# Nanobody design against an ATP synthase delta/epsilon domain

The target is a protein from the Parcubacteria group that contains the N-terminal domain of the ATP synthase F1 delta/epsilon subunit. The site consists mostly of beta strands, with a few loop residues, and mixes hydrophobic and charged side chains.

Target sequence: MLRLIVAQVDKTLFEGEITQVTCPGEMGDLTVLSHHAPLVTPLRAGELKIVDHEGVETYIKVTGGILEVGSNTATILL

Starting nanobody (VHH, 122 residues): QVQLVESGGGSVQPGESLRLSCQASGRDVFFDAMAWYRQAPGKQRELVARITSGGRTKYGDSAWGRFTISRDNTRNTVYLQMTSLNVEDTAVYYCNGEEYISGRGPIYIYYWGRGTQVTVSS

Predicted complex (target, then binder):
């Protein structure tokens, strides 16, 4: 399981346990799963695809942001 | 988190009616629009009906004149009344919610339910 937080400055848009998130990285889409190596990368305009532990999908359209991956965590600041 | 839960699906004969319901949980979400989509085997997911918070509706070609979408904004619930069902209406019906958040830039969030099966067969 992967703990995901998607936030804009002063509010949390999504917080919970997920199986994967696909993000629009500047070098192309990237998918973060549990046990992903640490990284920090800017995001371009595009769409976040979030899949939770029940397979339910949530999509967030973004104009940019930063993805930060840690130890079984991912934080997306918009 | 926001969850959408569909109900009301089932098996019916041609010409019969069904009413689908979808209730959202996650009390802090106001949907600017809610919708029903469907996906038959081997086909792409298609819009059936969409309704804004102000009550404006849009219907897909397959639903026109037979289906009615409505919503209860207080309960965060959307309904689809389906009449004159035929075999081609057999599909998984998905609830969809759209949330628009203003801020530093516009944020658009689309929520999907797991779907409820509707089967029309003689």
């Amino acid at each position: 399981m992967l703990r995901l937080i998607v936030a804009q400055v002063d509010k949390t848009l999504f917080e919970g346990e997920i199986t994967q998130v696909t993000c629009p990285g500047e070098m192309g889409d990237l998918t973060v799963l549990s046990h992903h190596a640490p990284l920090v990368t800017p995001l371009r305009a595009g769409e976040l695809k979030i899949v939770d532990h029940e397979g339910v999908e949530t999509y967030i359209k973004v104009t940019g942001g930063i993805l930060e991956v840690g130890s079984n965590t991912a934080t997306i600041l918009l | 988190q926001v969850q959408l839960v569909e109900s009301g699906g089932g098996s019916v004969q041609p010409g019969e009616s069904l009413r689908l319901s979808c209730q959202a949980s996650g009390r802090d979400v106001f949907f600017d629009a809610m919708a029903w989509y469907r996906q038959a085997p081997g086909k792409q997911r298609e819009l059936v009906a969409r309704i804004t918070s102000g009550g404006r509706t849009k219907y897909g070609d397959s639903a026109w004149g037979r289906f009615t979408i409505s919503r209860d904004n207080t309960r965060n619930t959307v309904y689809l009344q389906m009449t004159s069902l035929n075999v081609e209406d057999t599909a998984v019906y998905y609830c969809n919610g759209e949330e628009y958040i203003s801020g530093r830039g516009p944020i658009y969030i689309y929520y999907w339910g797991r779907g409820t099966q509707v089967t029309v067969s003689s």

Numbering runs sequentially along each chain and follows no antibody scheme. All structures and binding effects are predictions from computer-generated interfaces, and none is measured.

In the starting model, the binder's CDR3 loop lies along a target strand. Binder Tyr108 and Tyr110 form backbone hydrogen bonds with target Lys61 and Tyr59, while binder Ile107, Ile109 and Tyr111 rest against target Leu13, Ile60 and Thr58, respectively. Each variant is made from, and compared with, the parent sequence, meaning the best design so far.

1. Does predicted binding go down after Tyr110Gln? Yes, it drops sharply. In CDR3, Tyr110 lies against target Tyr59 and Lys61, and the variant cannot be placed reliably. Glutamine can make the same backbone bond, so the loss of the aromatic ring is a likelier cause in this background. The parent sequence stays.

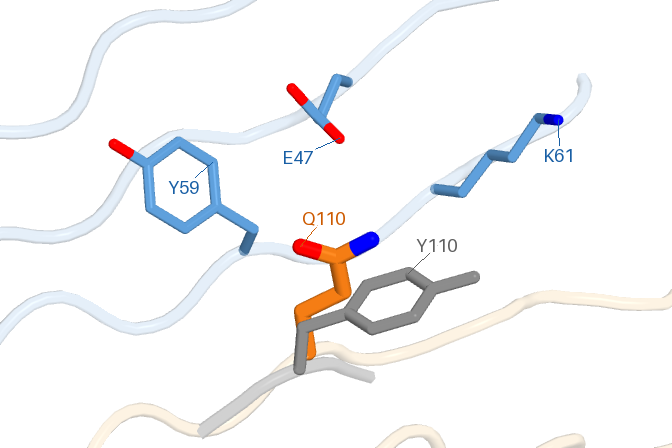
Tyr110Gln is shown with the old side chain gray, the new one orange, and target Glu47, Tyr59 and Lys61 blue. These views use one predicted model apiece and draw its polar contacts as dashes; the text goes by what most predictions agree on, which may be fewer bonds.

2. Would Ile109Val help or hurt the interaction? It is predicted to hurt. Ile109 in CDR3 meets target Ile60, and valine, one carbon smaller, may fill that hydrophobic space less well, although no dependable model confirms this. Isoleucine is kept.

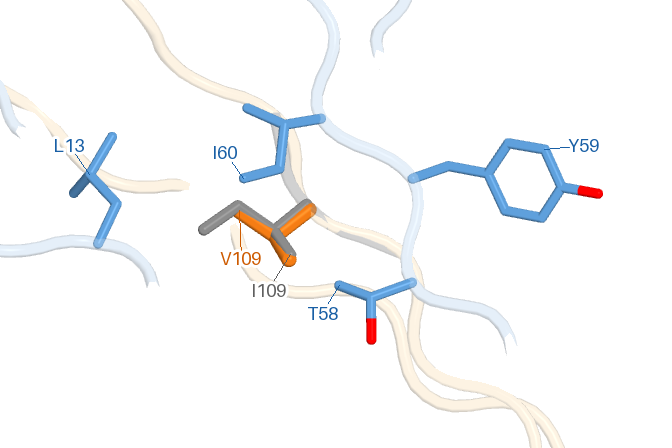
Ile109Val is shown with target Leu13, Thr58, Tyr59 and Ile60.

3. Does Ser102Pro make a better or a worse binder? Neither, as predicted binding stays comparable. This CDR3 serine only grazes target Gln8 and proline makes no lasting contact, so little changes at the interface. The substitution is not adopted here.

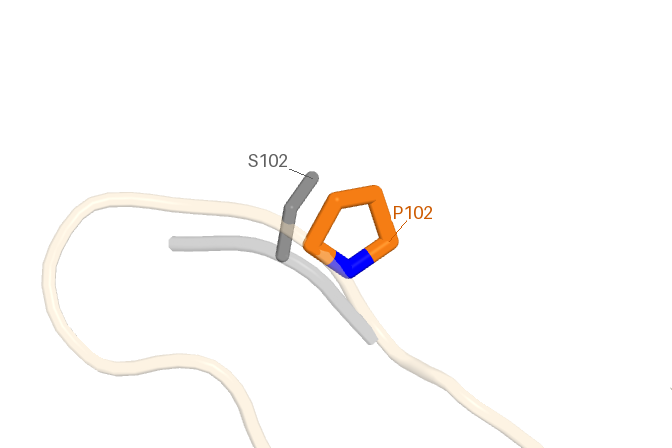
Ser102Pro is shown with no target residue close enough to draw.

4. Does binding fall with Ser102Arg, Gly103Arg, Ile107Pro and Ile109Asp together? Yes, it is predicted to fall. These CDR3 substitutions remove the isoleucines that meet target Leu13 and Ile60, and the variant's position becomes uncertain. A charge beside Ile60 or a proline next to the paired strand could be costly, but no single cause is isolated. All four are dropped.

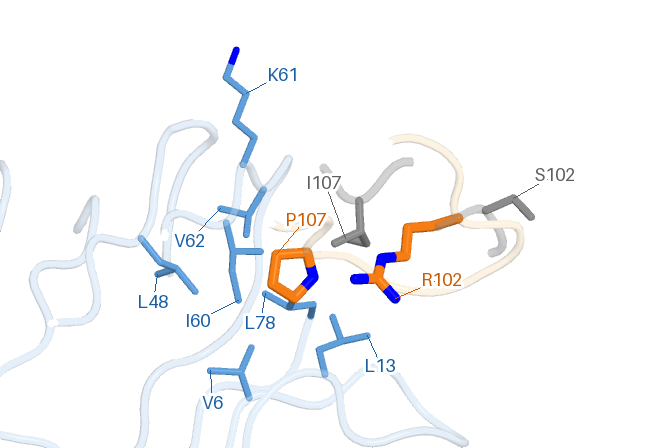
Ile107Pro and Ser102Arg are laid onto the earlier design's pose, with target residues including Leu13, Ile60 and Lys61.

5. Would Pro106Ser, Ile107Val, Tyr108Gly and Tyr110Thr help or hurt? They hurt predicted binding badly, and no trustworthy complex emerges. Both CDR3 tyrosines lean on target Lys61 in the parent sequence. Removing their rings while adding a flexible glycine may loosen the paired strand, though the effects cannot be separated. None is kept.

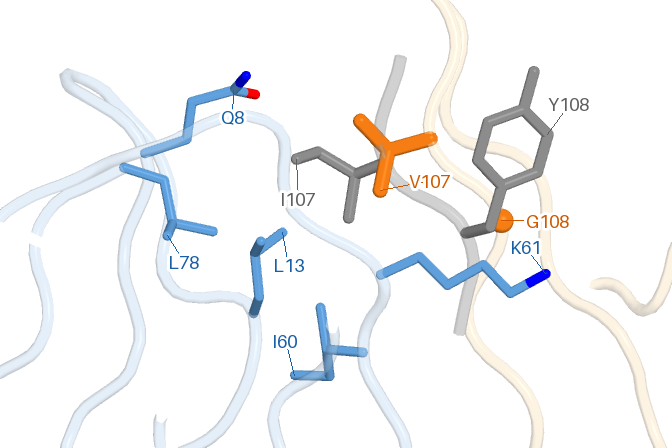
Ile107Val and Tyr108Gly are laid onto the earlier design's pose, with target Gln8, Leu13, Ile60, Lys61 and Leu78.

6. Is the binder better or worse with Gly105Arg? It is predicted to be better. Both residues hydrogen-bond to target Gln8 through their backbone, so the contacts do not explain the gain. One possibility is that replacing glycine restrains CDR3. This variant becomes the parent sequence.

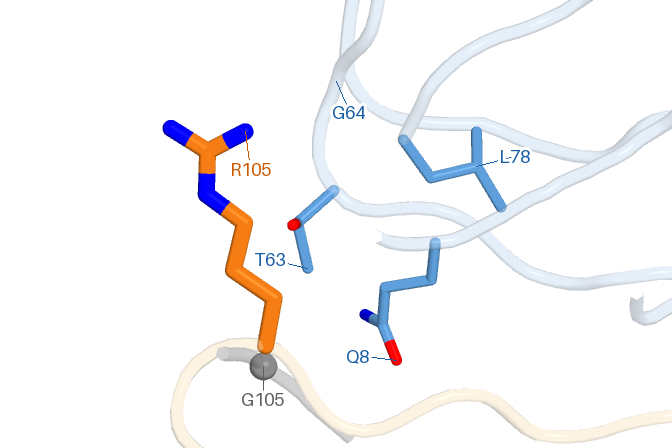
Gly105Arg is shown with target Gln8, Thr63, Gly64 and Leu78.

7. Does predicted binding go down after Phe30Asp, Arg56Thr, Ile107Val and Tyr110Gln? No, it goes up instead. Positions 30 in CDR1 and 56 in CDR2 make no steady contact. Val107 still meets target Leu13, and Gln110 keeps the backbone bond to target Tyr59 but loses the ring's packing. Elsewhere, binder Trp112 gains contact with target Glu57, binder Arg114 stops packing against target Glu54, and binder Arg27 approaches the like-charged target Lys11. Why Tyr110Gln is tolerated here, unlike in variant 1, is unclear, since both the background and the accompanying substitutions differ. All four carry forward.

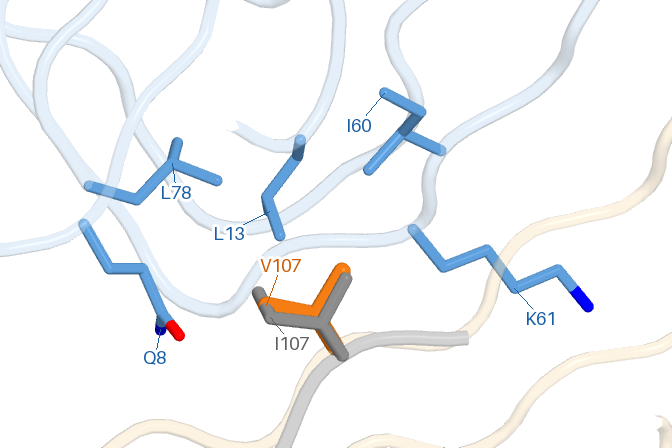
Ile107Val is shown with target Gln8, Leu13, Ile60, Lys61 and Leu78.

8. Would Arg27Lys, Pro106Phe, Tyr108Asn and Tyr111Trp help or hurt? They are predicted to hurt greatly. Lysine preserves the positive charge that CDR1 holds near target Lys11. CDR3 loses a ring that lies on target Lys61 and gains bulk at positions facing target Thr63 and Thr58. With no reliable placement, the cause stays unresolved, and the set is discarded.

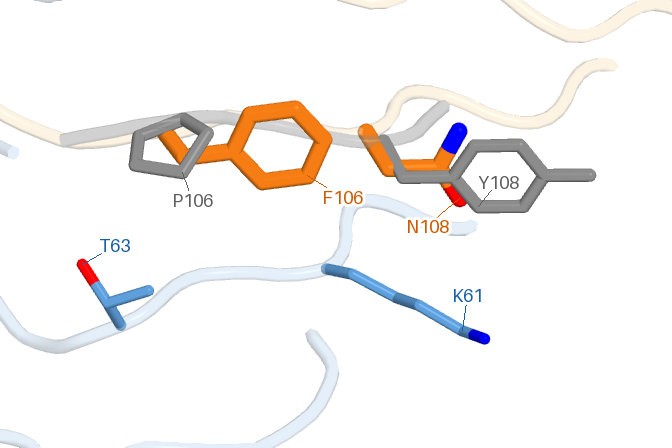
Tyr108Asn and Pro106Phe are shown with target Lys61 and Thr63.

9. Does Phe31Tyr give a better or a worse binder? A far worse one, by prediction. This CDR1 phenylalanine has no stable contact with the target, yet adding a hydroxyl leaves the complex uncertain. The contacts offer no explanation, and Phe31 stays.

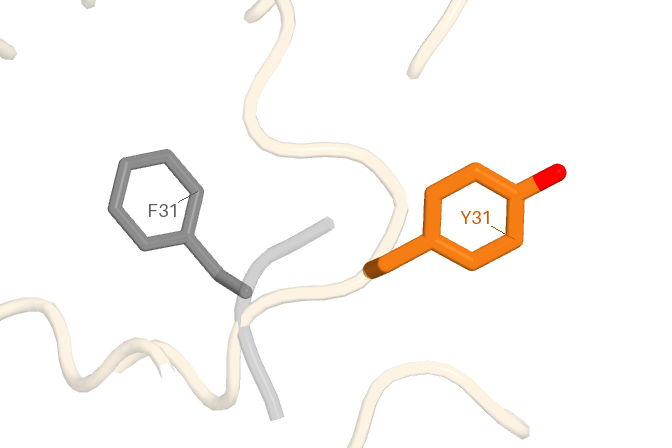
Phe31Tyr is shown with no target residue near enough to draw.

10. Does binding weaken after Ile109Gln? Yes, the predicted loss is large, and the binder finds no convincing position. A polar amide replaces the hydrocarbon that meets target Ile60. Together with the valine result, this suggests that position 109 needs both hydrophobicity and sufficient size. Isoleucine remains.

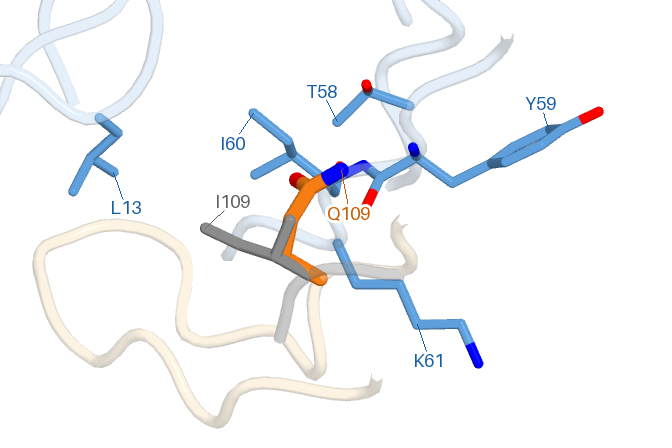
Ile109Gln is laid onto the earlier design's pose, with target Leu13, Thr58, Tyr59, Ile60 and Lys61.

11. Would Pro106Ser help or hurt? It hurts the modelled interaction. This CDR3 proline brushes target Lys61 and Thr63, whereas serine brushes only Lys61. Such faint contacts suggest that proline may matter more for shaping the loop. The parent sequence is unchanged.

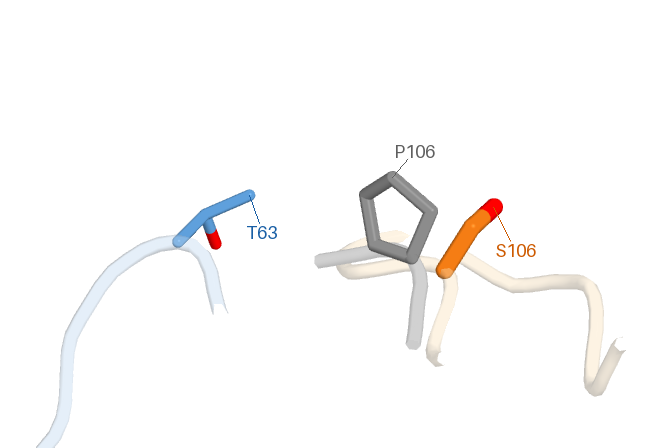
Pro106Ser is shown with target Thr63.

12. Is the binder better or worse with Pro106Leu? It is predicted to be much worse, with no well-defined complex. Leucine offers more hydrophobic surface for target Thr63 but, like serine, lacks the ring that constrains the backbone. That fits a structural role for Pro106, which is retained.

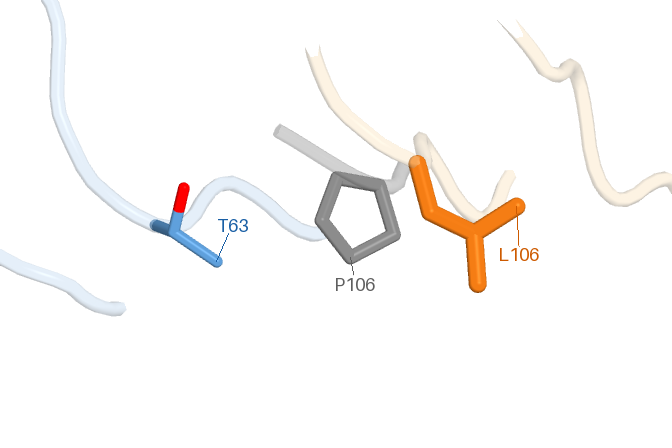
Pro106Leu is shown with target Thr63.

13. Does predicted binding decline with Arg104Pro, Arg105Asn, Tyr108Thr and Gln110Tyr? Yes, it declines. CDR3 keeps its backbone bonds to target Gln8, Lys61 and Tyr59, and position 104 still makes no steady contact. Tyr110 regains packing against target Tyr59, and binder Arg27 is no longer near target Lys11, but Thr108 loses the packing against target Lys61. That loss may contribute, though it is not tested alone. The set is not kept.

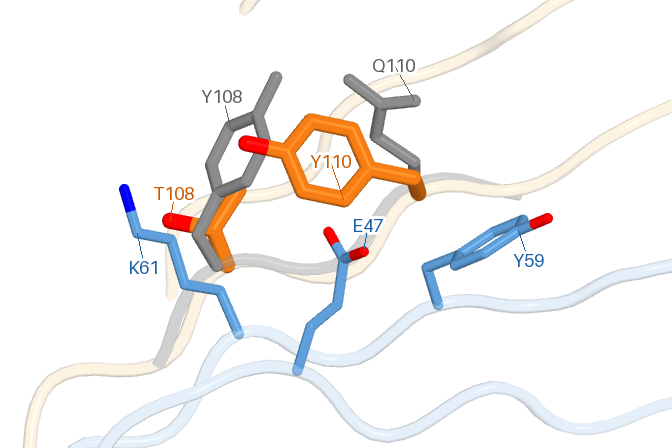
Gln110Tyr and Tyr108Thr are shown with target Glu47, Tyr59 and Lys61.

14. Would Arg27His, Val107Tyr, Gln110Trp and Tyr111Val help or hurt? They hurt severely in the prediction, leaving the binder's placement in doubt. Histidine should ease repulsion from target Lys11, but large rings may crowd target Leu13 and Tyr59, and valine offers target Thr58 less surface. These remain guesses, and the parent sequence stands.

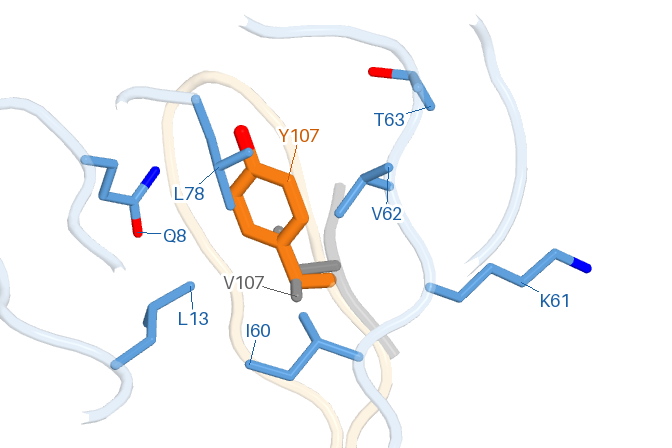
Val107Tyr is shown with target residues including Gln8, Leu13, Ile60 and Leu78.

15. Do Thr57Ile, Ser102Pro and Arg104Pro make a better or a worse binder? A better one, as computed. Binder position 57 in CDR2 and positions 102 and 104 in CDR3 make no persistent contact before or after. The prolines might stiffen the loop, but Ser102Pro alone is neutral in variant 3, and no single substitution can be credited. All three enter the parent sequence.

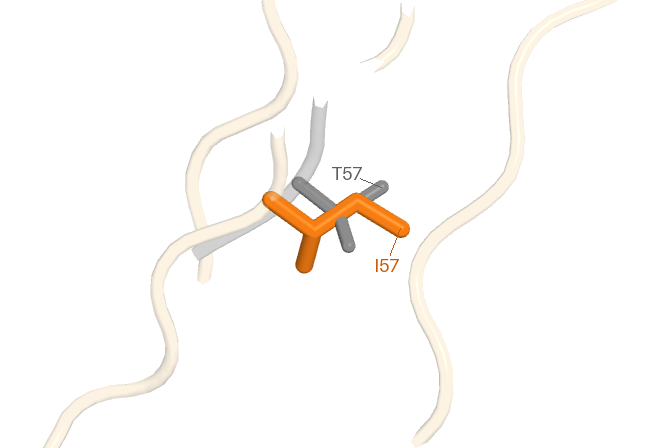
Thr57Ile is shown with no target residue close enough to draw.

16. Does predicted binding go down after Arg105Ala? No, it stays about level. In the current parent sequence, Arg105 also hydrogen-bonds to the backbone of target Gly64. Alanine loses that bond but keeps the backbone bond to target Gln8, while binder Pro106 settles against target Thr63. The long, charged side chain thus seems dispensable, although Arg105 stays in the parent sequence.

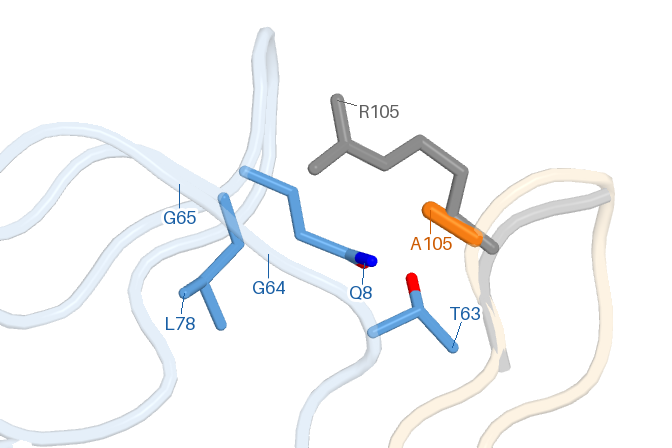
Arg105Ala is shown with target Gln8, Thr63, Gly64, Gly65 and Leu78.

17. Would Gln110Arg help or hurt? It is predicted to help. Arginine keeps the backbone bond to target Tyr59, lies against that residue and adds a salt bridge to target Glu47. Binder Pro106 also gains packing against target Thr63. A long side chain with a positive tip appears to suit this pairing of an aromatic and an acidic residue, and the substitution is kept.

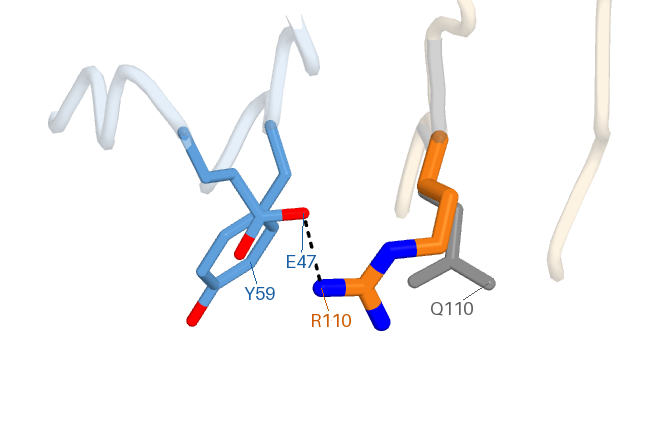
Gln110Arg is shown with target Glu47 and Tyr59.

Variant 17 is the best design overall and is predicted to bind far better than the starting nanobody. Relative to the start, it carries Phe30Asp, Arg56Thr, Thr57Ile, Ser102Pro, Arg104Pro, Gly105Arg, Ile107Val and Tyr110Arg.

Final sequence: QVQLVESGGGSVQPGESLRLSCQASGRDVDFDAMAWYRQAPGKQRELVARITSGGTIKYGDSAWGRFTISRDNTRNTVYLQMTSLNVEDTAVYYCNGEEYIPGPRPVYIRYWGRGTQVTVSS

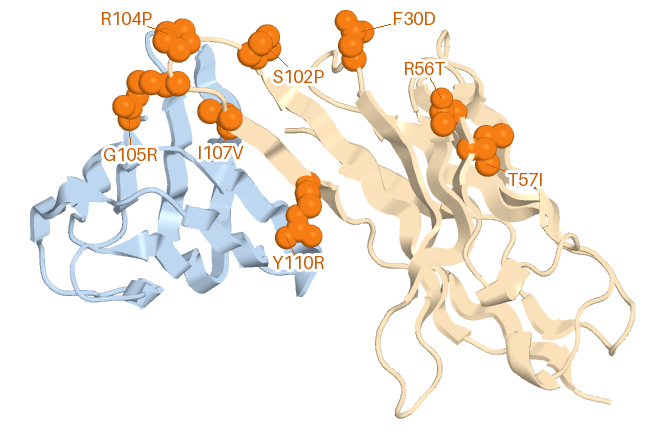
The final complex is shown with the target pale blue, the binder pale orange and the side chains that differ from the start as orange spheres.

The predictions favor a binder that pairs with the target's strand, with backbone bonds from binder positions 108, 110 and 112 to target Lys61, Tyr59 and Glu57. Along this stretch, they favor isoleucine at 109 against target Ile60 and arginine at 110 reaching target Glu47. Valine or isoleucine at 107 suits target Leu13. Tyrosines at 108 and 111 seem worth keeping, although they are replaced only in combinations. In the framework, binder Gln1 adds contacts with target Phe14 and Glu15, and binder Arg114 forms a salt bridge with target Glu54.

Just before the paired strand, the predictions favor proline at binder position 106 and accept arginine or alanine at 105, whose backbone bonds to target Gln8. They disfavor a smaller or polar residue at 109, serine or leucine at 106, and tyrosine at 31, despite that position's lack of steady contact. Glutamine at 110 calls for caution, since its predicted outcome varies with the rest of the sequence.